Target, a cupin domain-containing protein from Eubacteriales: MTHKVNHFKDSTAVAFEEPKRTSFVQLTTKDGVPFGCGGCEIPPHCSNQNHVHDADEIIHVTEGELEFVFPSGTEVLGPRDVIYIPAGEWHQIFNRTDKPAYHTYVFSDPACTDLIIARYNQDK
Starting nanobody, with both chains numbered sequentially as shown: QVQLQESGGGLVQAGGSLRLSCAASGNTSGINYMGWYRQAPGKEREFVAGIGDDITGYADSVKGRFTISRDNAKNTVYLQMNSLKPEDTAVYYCAAVEENDPTPYWGQGTQVTVSS

This is the structural model for those sequences.
Amino acid sequence: MTHKVNHFKDSTAVAFEEPKRTSFVQLTTKDGVPFGCGGCEIPPHCSNQNHVHDADEIIHVTEGELEFVFPSGTEVLGPRDVIYIPAGEWHQIFNRTDKPAYHTYVFSDPACTDLIIARYNQDK
Amino acid sequence: QVQLQESGGGLVQAGGSLRLSCAASGNTSGINYMGWYRQAPGKEREFVAGIGDDITGYADSVKGRFTISRDNAKNTVYLQMNSLKPEDTAVYYCAAVEENDPTPYWGQGTQVTVSS
Repeated sequence: MTHKVNHFKDSTAVAFEEPKRTSFVQLTTKDGVPFGCGGCEIPPHCSNQNHVHDADEIIHVTEGELEFVFPSGTEVLGPRDVIYIPAGEWHQIFNRTDKPAYHTYVFSDPACTDLIIARYNQDK
Repeated sequence: QVQLQESGGGLVQAGGSLRLSCAASGNTSGINYMGWYRQAPGKEREFVAGIGDDITGYADSVKGRFTISRDNAKNTVYLQMNSLKPEDTAVYYCAAVEENDPTPYWGQGTQVTVSS
């Protein structure tokens, strides 16, 4: 086992239209590592898709302000803030501001980032 | 428009088991997620287990001990709780979320008390 690198310029950009956002997928099963990794840009007044995933997730917000909505309540995160979301917990992420926002994501199962790409291809 | 009714709570000794049920009624066709949360005295409501379409998940504190399942014909979700610990003592709440609406529905809760 050795280290793996994905420079952002080499990320796989997948632009969803509904809801409007762009995922930049960086580590998948093809990389042979135990995590899926990337980031997501959410335009002003946009959100991601409401969902659950079957892996644990850590999210760092790096730009802007994002509202994380759970059944139990909401959390508002800004740059350098981190949140853990367990597998199976429903959530949705909203950008309520007039500026774009960006967050990273790390899944405990790299198959989750494969699914981001597969979902994009199916919605086309 | 959706009502959730929990049942199956009670008093049990440590190491014992309980099975919680949550029946959904009303206009349930839009529900794509159901889950269990719990709230112990003086603590915030916390995630326990969730089920959506083909995905299930659990809080780390209950993995291997609790199993969530769903009977779609009855619009009912179950939580099988095995190897119960005093730390599992809480009011357990059922939650449901509709597709395209982040506002959850909640049940009234059912008390689970685990004695040592």
The structures here are computer models, and whether each change helps or hurts binding is likewise a computed prediction that no experiment has checked.

The first design carries G57L/Y58R, two neighbouring substitutions in CDR2. Relative to the template, here the starting nanobody, G57L/Y58R is predicted to make a much poorer binder of the target. In the template, G57 only grazes the target's A87 and G88, while Y58 pairs backbone to backbone with A87. With L57 and R58 in place, the model can't settle on a reliable placement for either residue, so there are no new contacts to interpret. A likely problem is bulk, since both side chains are sizeable and one replaces a bare glycine, but the pair doesn't say which substitution matters more. The template stays as it was.

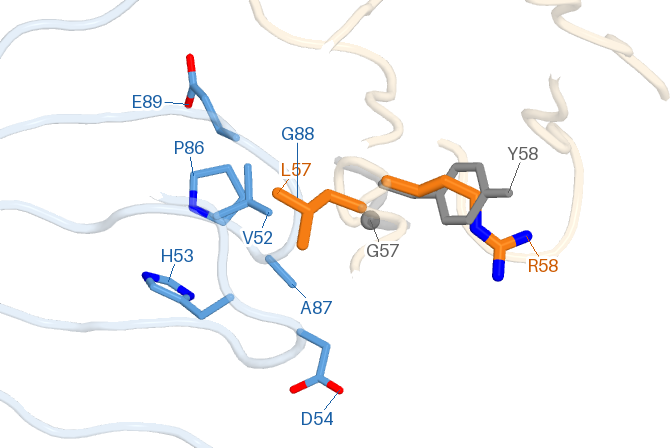
G57L/Y58R laid onto the earlier design's pose, with the old side chains in gray, the new ones in orange and target residues including D54, A87 and G88 in blue. The close-ups each come from a single predicted structure, whose polar contacts are dashed; only those that persist from model to model count as bonds in the text.

Next is G50I, also in CDR2. Versus the template, G50I is predicted to bind far worse. G50 has only a light contact with the target's G88, so little direct interaction is at stake. Once isoleucine is there, the modelled placement is no longer trustworthy. My inference is that a branched side chain takes up space that the glycine left free. The starting nanobody remains the template.

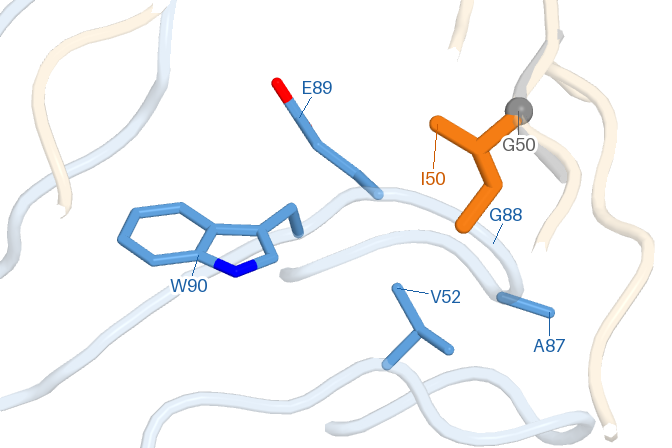
G50I laid onto the earlier design's pose, with the target's V52, A87, G88, E89 and W90 drawn.

Now G52F, again a CDR2 glycine, but one with no steady contact to the target. Once G52F is in the sequence, affinity is predicted to be higher. F52 packs against the target's V52 and W90, whereas the glycine had no side chain to offer them. The binder's Y37 loses its hydrogen bond to the target's E89 in this model, so the gain comes despite a lost polar contact. The probable reason is simple: an aromatic ring suits a valine and a tryptophan. This substitution was made alone, so the predicted improvement belongs to it, and F52 is carried forward in the template.

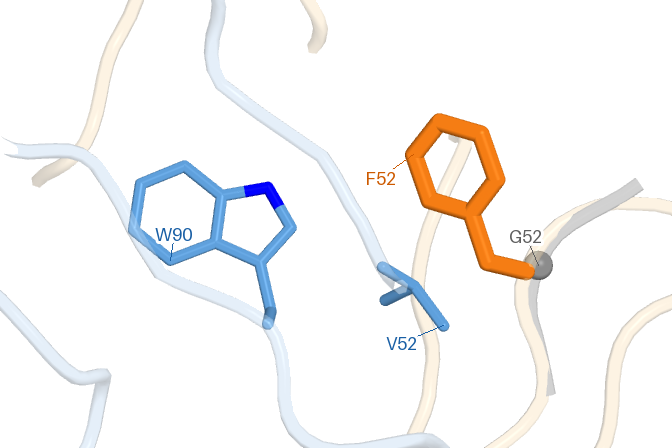
Close-up of G52F beside the target's V52 and W90.

The following design combines Y33K in CDR1 with Y58F in CDR2. After Y33K/Y58F, the predicted affinity for the target is lower. Y33 packs on the target's V52 and W90. K33 instead packs on H51 and W90, and its side chain hydrogen-bonds to the backbone of N50. F58 keeps the backbone pairing with A87. Elsewhere, Y37 regains its bond to E89, but F52 and the binder's P102 both lose their packing on W90. Perhaps a charged, flexible lysine is a weaker partner for this greasy patch than an aromatic ring, though the two substitutions weren't separated. The template keeps Y33 and Y58.

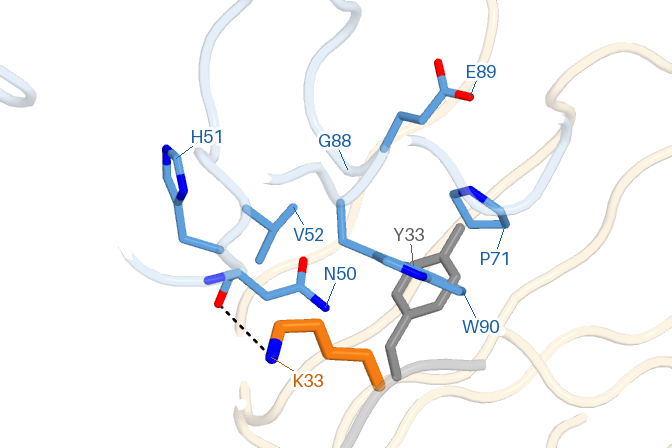
Close-up of Y33K, with target residues including N50, H51, V52 and W90 drawn.

Y33P/Y58R revisits the same two positions. Relative to the template, Y33P/Y58R is predicted to make a poorer binder of the target. P33 still touches the target's W90 but gives up V52, and F52 and P102 again lose their packing on W90. R58 holds on to the backbone pairing with A87, so that contact can't account for the drop. Proline's smaller surface is a plausible cause, with the caveat that R58 came along too. Nothing is carried forward.

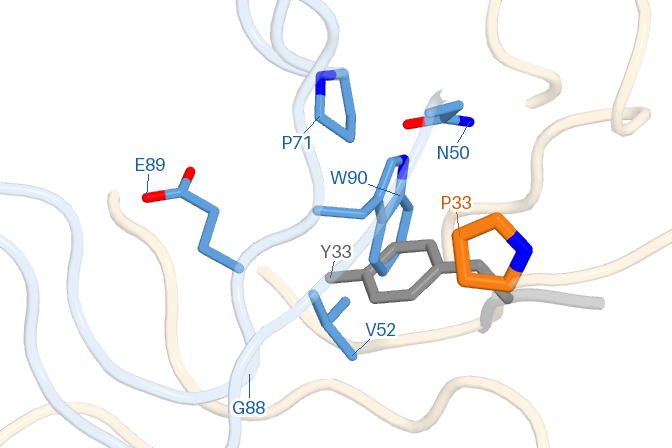
Close-up of Y33P, with target residues including V52, P71, G88 and W90 drawn.

Y58L tests the CDR2 position by itself. Versus the template, Y58L is predicted to bind about equally well. This time the backbone pairing with the target's A87 is gone, leaving L58 with just a slight touch on that residue, and the binder's W106 no longer packs on the target's S72. Those losses look as if they should cost something, and the contacts don't explain why they don't. The tyrosine stays in the template.

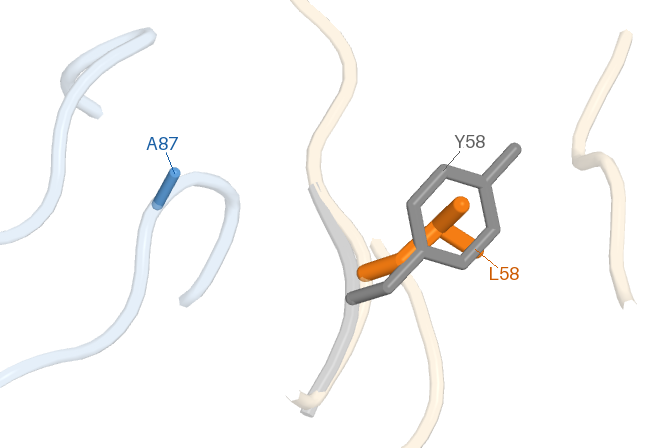
Close-up of Y58L next to the target's A87.

N32S/T56V pairs a CDR1 substitution with one in CDR2. Once N32S/T56V is in the sequence, affinity is predicted to be essentially unchanged. N32 has a faint contact with the target's N50, which S32 loses. T56 sits lightly near G88, and V56 sits lightly near both D54 and G88. F52 also stops packing on W90 in this model. Since both side chains work at the margin of the interface, a small effect is reasonable. The template is not altered.

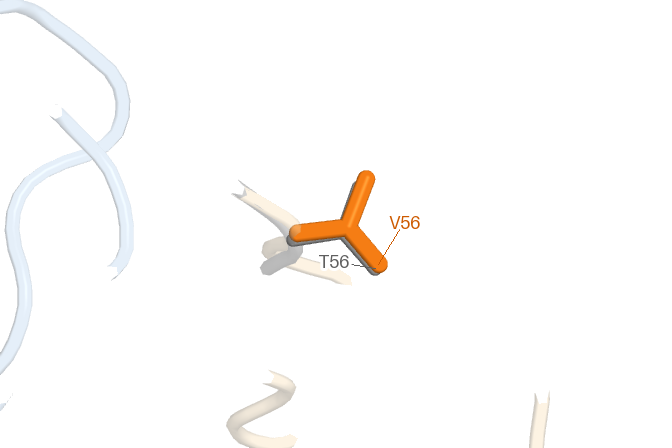
Close-up of T56V, where no target residue is close enough to be drawn.

Y33W/T56H returns to CDR1 position 33 and adds a histidine in CDR2. After Y33W/T56H, the predicted affinity for the target is higher. Y33 packed on the target's V52 and W90; W33 packs on P71 and W90, and its side chain hydrogen-bonds to the backbone of G88. H56 makes only light contact with D54 and G88. Y37 also regains its hydrogen bond to E89, while W106 loses its packing on S72. The larger aromatic surface of tryptophan is the likelier contributor, given how little H56 touches, but the two weren't tested apart. Both W33 and H56 enter the template, alongside F52.

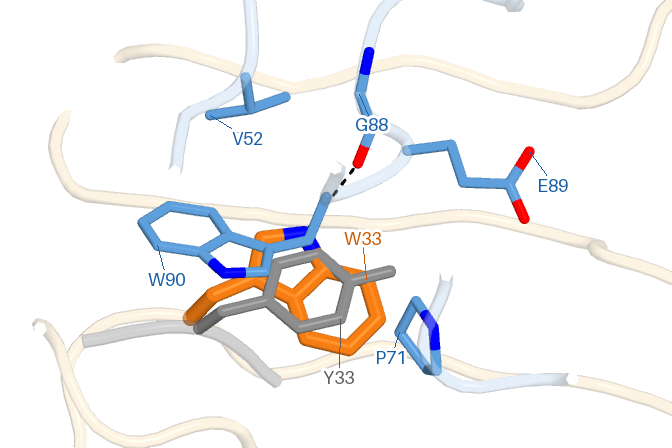
Close-up of Y33W, with the target's V52, P71, G88, E89 and W90 drawn.

F52W/G57L makes two changes in CDR2. Relative to the template, F52W/G57L is predicted to make a much poorer binder of the target. F52 packs on the target's V52 and W90, and G57 skims A87 and G88. Neither W52 nor L57 gets a dependable modelled position. Added size is again the obvious suspect, at one position or both; the combination can't tell us which. F52 and G57 stay in the template.

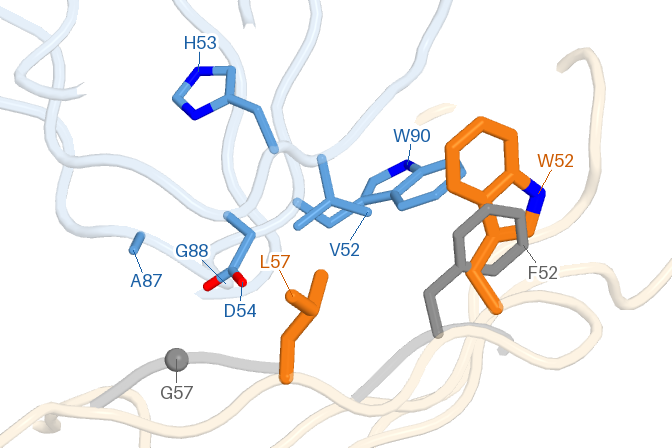
Close-up of F52W/G57L, with target residues including V52, A87, G88 and W90 drawn.

P102T/P104F moves to CDR3. Versus the template, P102T/P104F is predicted to bind better. P102 lightly touches the target's N50, V69 and Q92, and T102 trades those for equally light touches on W90, Q92 and F94. The bigger change is at 104, where the proline packs only on P71 and the phenylalanine packs on V69, F70, P71 and W90. A broad aromatic side chain plausibly suits that largely nonpolar surface, although T102's share hasn't been isolated. Both substitutions join the template.

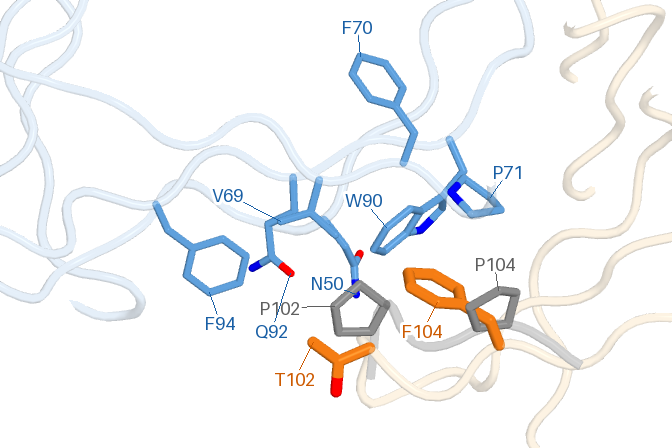
Close-up of P102T/P104F, with target residues including V69, F70, P71 and W90 drawn.

I51L is a conservative swap in CDR2. Once I51L is in the sequence, affinity is predicted to stay about the same. Isoleucine and leucine are similar in size and greasiness, and each makes only a slight contact with the target's G88. With so little changing on either side, a flat result makes sense. I51 remains in the template.

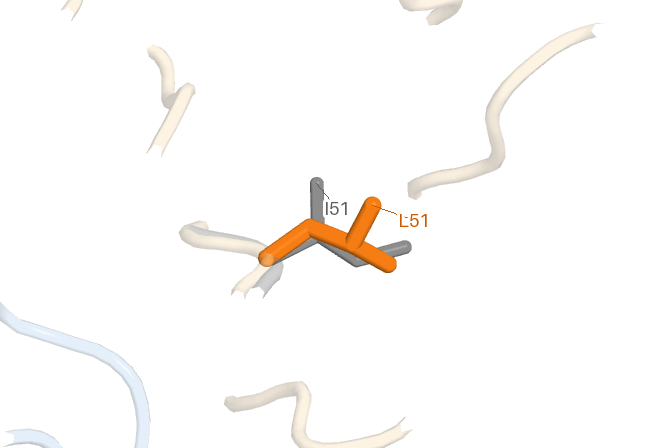
Close-up of I51L, where no target residue is close enough to be drawn.

W33H asks what the CDR1 tryptophan is worth on its own. After W33H, the predicted affinity for the target is much lower. W33 packs on the target's V52, P71 and W90 and hydrogen-bonds through its side chain to the backbone of G88. H33 keeps V52 and W90 but loses both P71 and the hydrogen bond. Histidine is aromatic too, so a ring alone doesn't seem to be enough; its smaller, more polar side chain probably covers this patch less well. W33 stays.

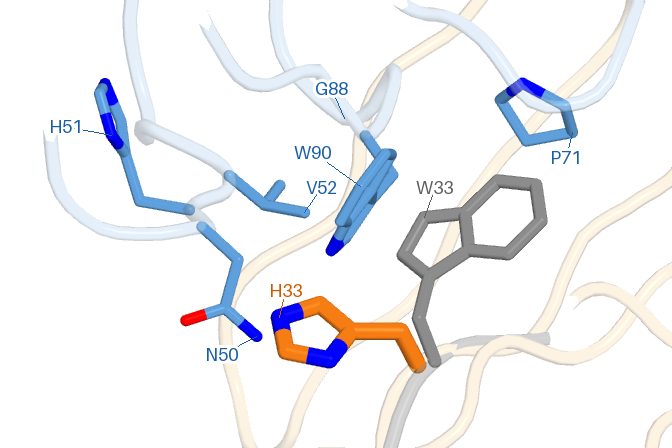
Close-up of W33H, with target residues including V52, P71, G88 and W90 drawn.

G57V changes just the CDR2 glycine. Relative to the template, G57V is predicted to make a much poorer binder of the target. The glycine barely meets the target's A87 and G88, and the valine has no reliable modelled placement at all. This is a single substitution, so the predicted loss is its own. It suggests that even a modest branched side chain is too much here. The template keeps G57.

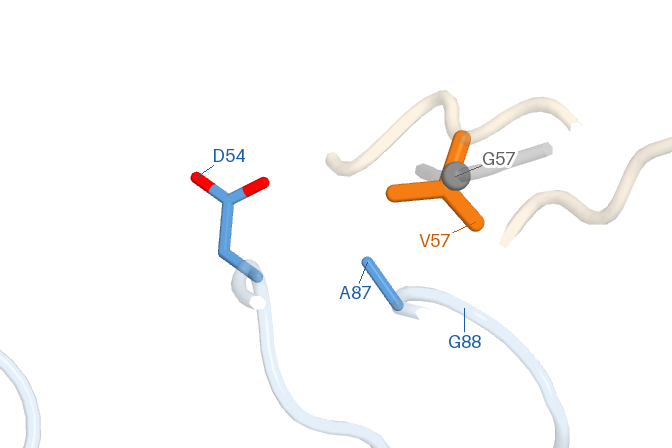
Close-up of G57V, with the target's D54, A87 and G88 drawn.

F52V trims the CDR2 phenylalanine. Versus the template, F52V is predicted to bind about equally well. In the current template F52 packs on the target's V52 but not on W90, and V52 in the binder keeps that same contact with its namesake in the target. T102 also picks up packing on the target's F94. A smaller nonpolar side chain apparently does the same job here. The phenylalanine is retained.

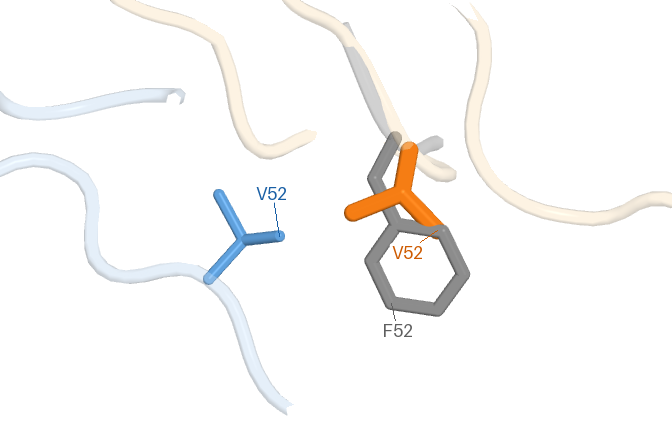
Close-up of F52V next to the target's V52.

F52W/F104W puts tryptophan at one CDR2 and one CDR3 position. Once F52W/F104W is in the sequence, affinity is predicted to be lower. On paper the contacts look rich: W52 packs on the target's N50, H51, V52 and W90, while W104 packs on V69, P71 and W90 and its side chain hydrogen-bonds to the backbone of P71. Against that, F104's packing on F70 is lost, and W33 lets go of V52. The extra bulk may disturb neighbouring contacts, but which tryptophan is responsible is unknown. Both phenylalanines stay.

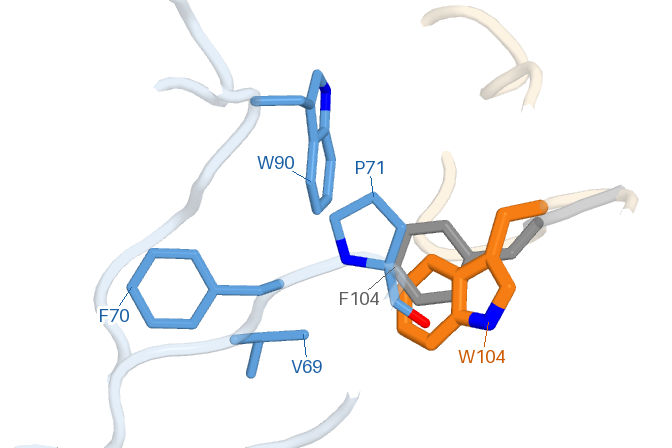
Close-up of F104W, with the target's V69, F70, P71 and W90 drawn.

G57R places a long, positively charged side chain in CDR2. After G57R, the predicted affinity for the target is much lower. Unlike the glycine, R57 engages the target fully: a salt bridge with D54, a side-chain hydrogen bond to D54's backbone, and packing on A87 and G88. In exchange, the binder's Y58 loses its backbone pairing with A87 and K63 loses its salt bridge with D56. The new charge pairing is sensible chemistry, yet a large side chain here seems to cost more than it brings. G57 is kept.

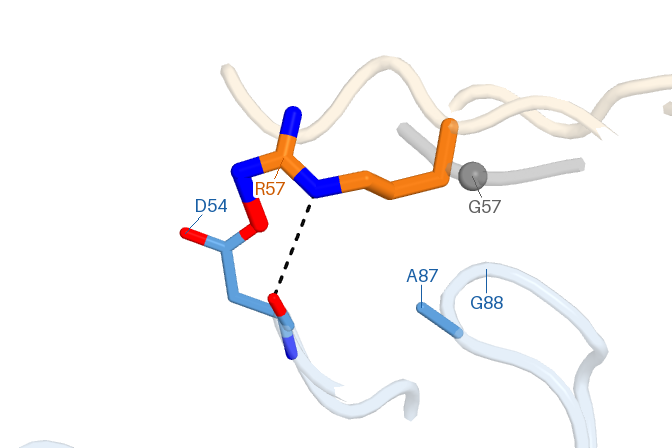
Close-up of G57R, with the target's D54, A87 and G88 drawn.

W33L/F104I replaces an aromatic in CDR1 and another in CDR3. Relative to the template, W33L/F104I is predicted to make a much poorer binder of the target. W33 covers the target's V52, P71 and W90 and bonds to G88's backbone; F104 covers V69, F70, P71 and W90. Neither replacement has a trustworthy modelled position. Aliphatic side chains are still greasy, so the loss of aromatic surface is the likelier issue, with the blame unassigned between the two. The template is unchanged.

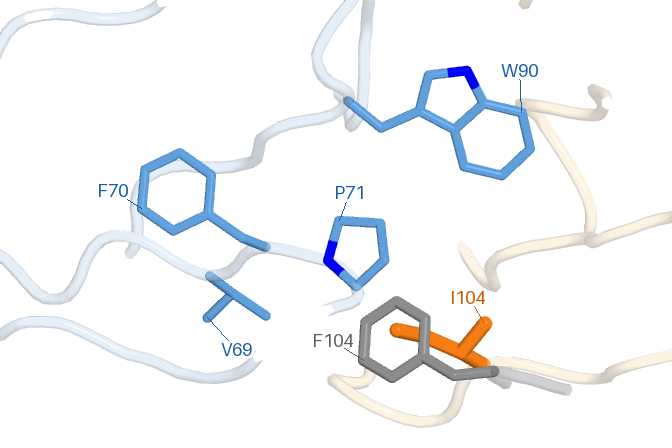
Close-up of F104I, with the target's V69, F70, P71 and W90 drawn.

G50N/F104L pairs a CDR2 glycine with the CDR3 phenylalanine. Versus the template, G50N/F104L is predicted to bind far worse. G50 has its slight contact with the target's G88, and F104 has its broad packing on V69, F70, P71 and W90. The model places neither N50 nor L104 with any certainty. Either filling the glycine's space or shrinking the aromatic could be at fault, and this design can't distinguish them. Both original residues stay.

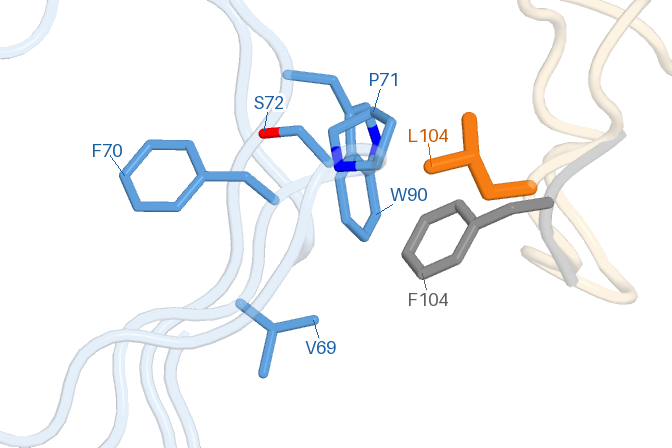
F104L laid onto the earlier design's pose, with target residues including V69, F70, P71 and W90 drawn.

I55T/G57Q changes two CDR2 positions. Once I55T/G57Q is in the sequence, affinity is predicted to be much lower. T55 still packs on the target's D54, as I55 did. Q57 packs on D54, A87 and G88 and hydrogen-bonds through its side chain to D54's backbone. However, Y58's pairing with A87 and K63's salt bridge with D56 both disappear, and the binder's D60 ends up near D56, a like charge. Q57's size is a reasonable suspect, though I55T hasn't been ruled out. The template stands.

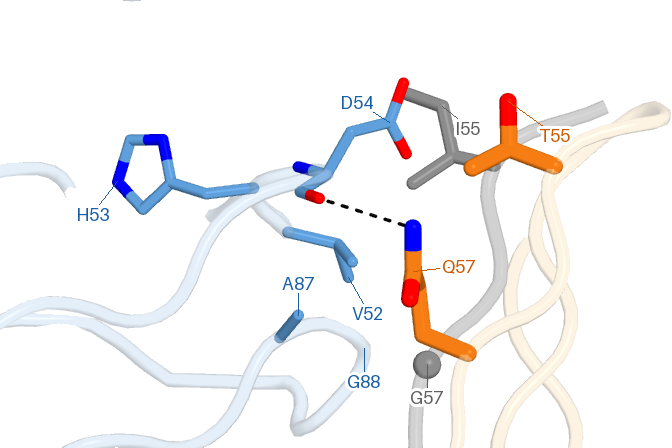
Close-up of I55T/G57Q, with target residues including D54, A87 and G88 drawn.

That leaves the design with Y33W/G52F/T56H/P102T/P104F as the overall best, predicted to bind far better than the starting nanobody: QVQLQESGGGLVQAGGSLRLSCAASGNTSGINWMGWYRQAPGKEREFVAGIFDDIHGYADSVKGRFTISRDNAKNTVYLQMNSLKPEDTAVYYCAAVEENDTTFYWGQGTQVTVSS

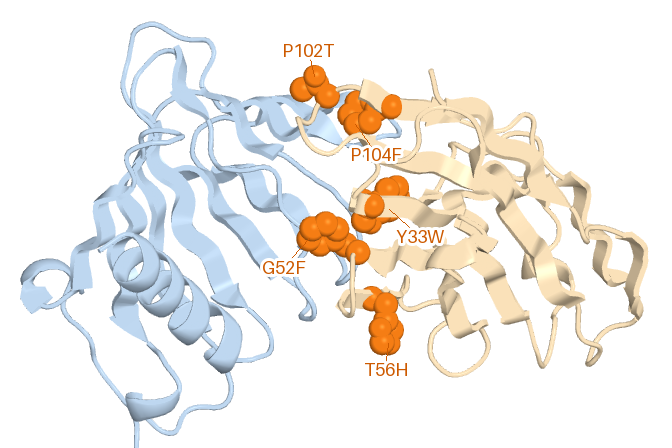
The whole final complex, with the target in pale blue, the binder in pale orange and the side chains that differ from the start as orange spheres.

So what does this target want from a binder, as far as the predictions go? They favor broad aromatic side chains over the patch formed by the target's V52, V69, F70, P71 and W90. At position 33 that means tryptophan: histidine alone is predicted to be much worse, and lysine, proline and leucine also did poorly, though each came with a partner. At 104, phenylalanine is the best choice seen, but every test there was paired, so hold that more loosely. Position 52 needs a nonpolar side chain of moderate size, since phenylalanine and valine come out level, while tryptophan appeared only in weaker pairs.

Keep G57 as glycine. Valine and arginine each fail there alone, and leucine and glutamine fail in combinations, even when new polar contacts form. G50 also looks best left alone, with isoleucine the clear evidence and asparagine the paired hint. Positions 51 and 58 tolerate leucine, so they offer little leverage.

Around the edge, the final model has Y37 bonded to the target's E89 and K63 paired with D56. Those binder residues were never substituted, so keeping them is prudent rather than proven. The broader lesson is that a new contact is worth little if making it disturbs the ones already there.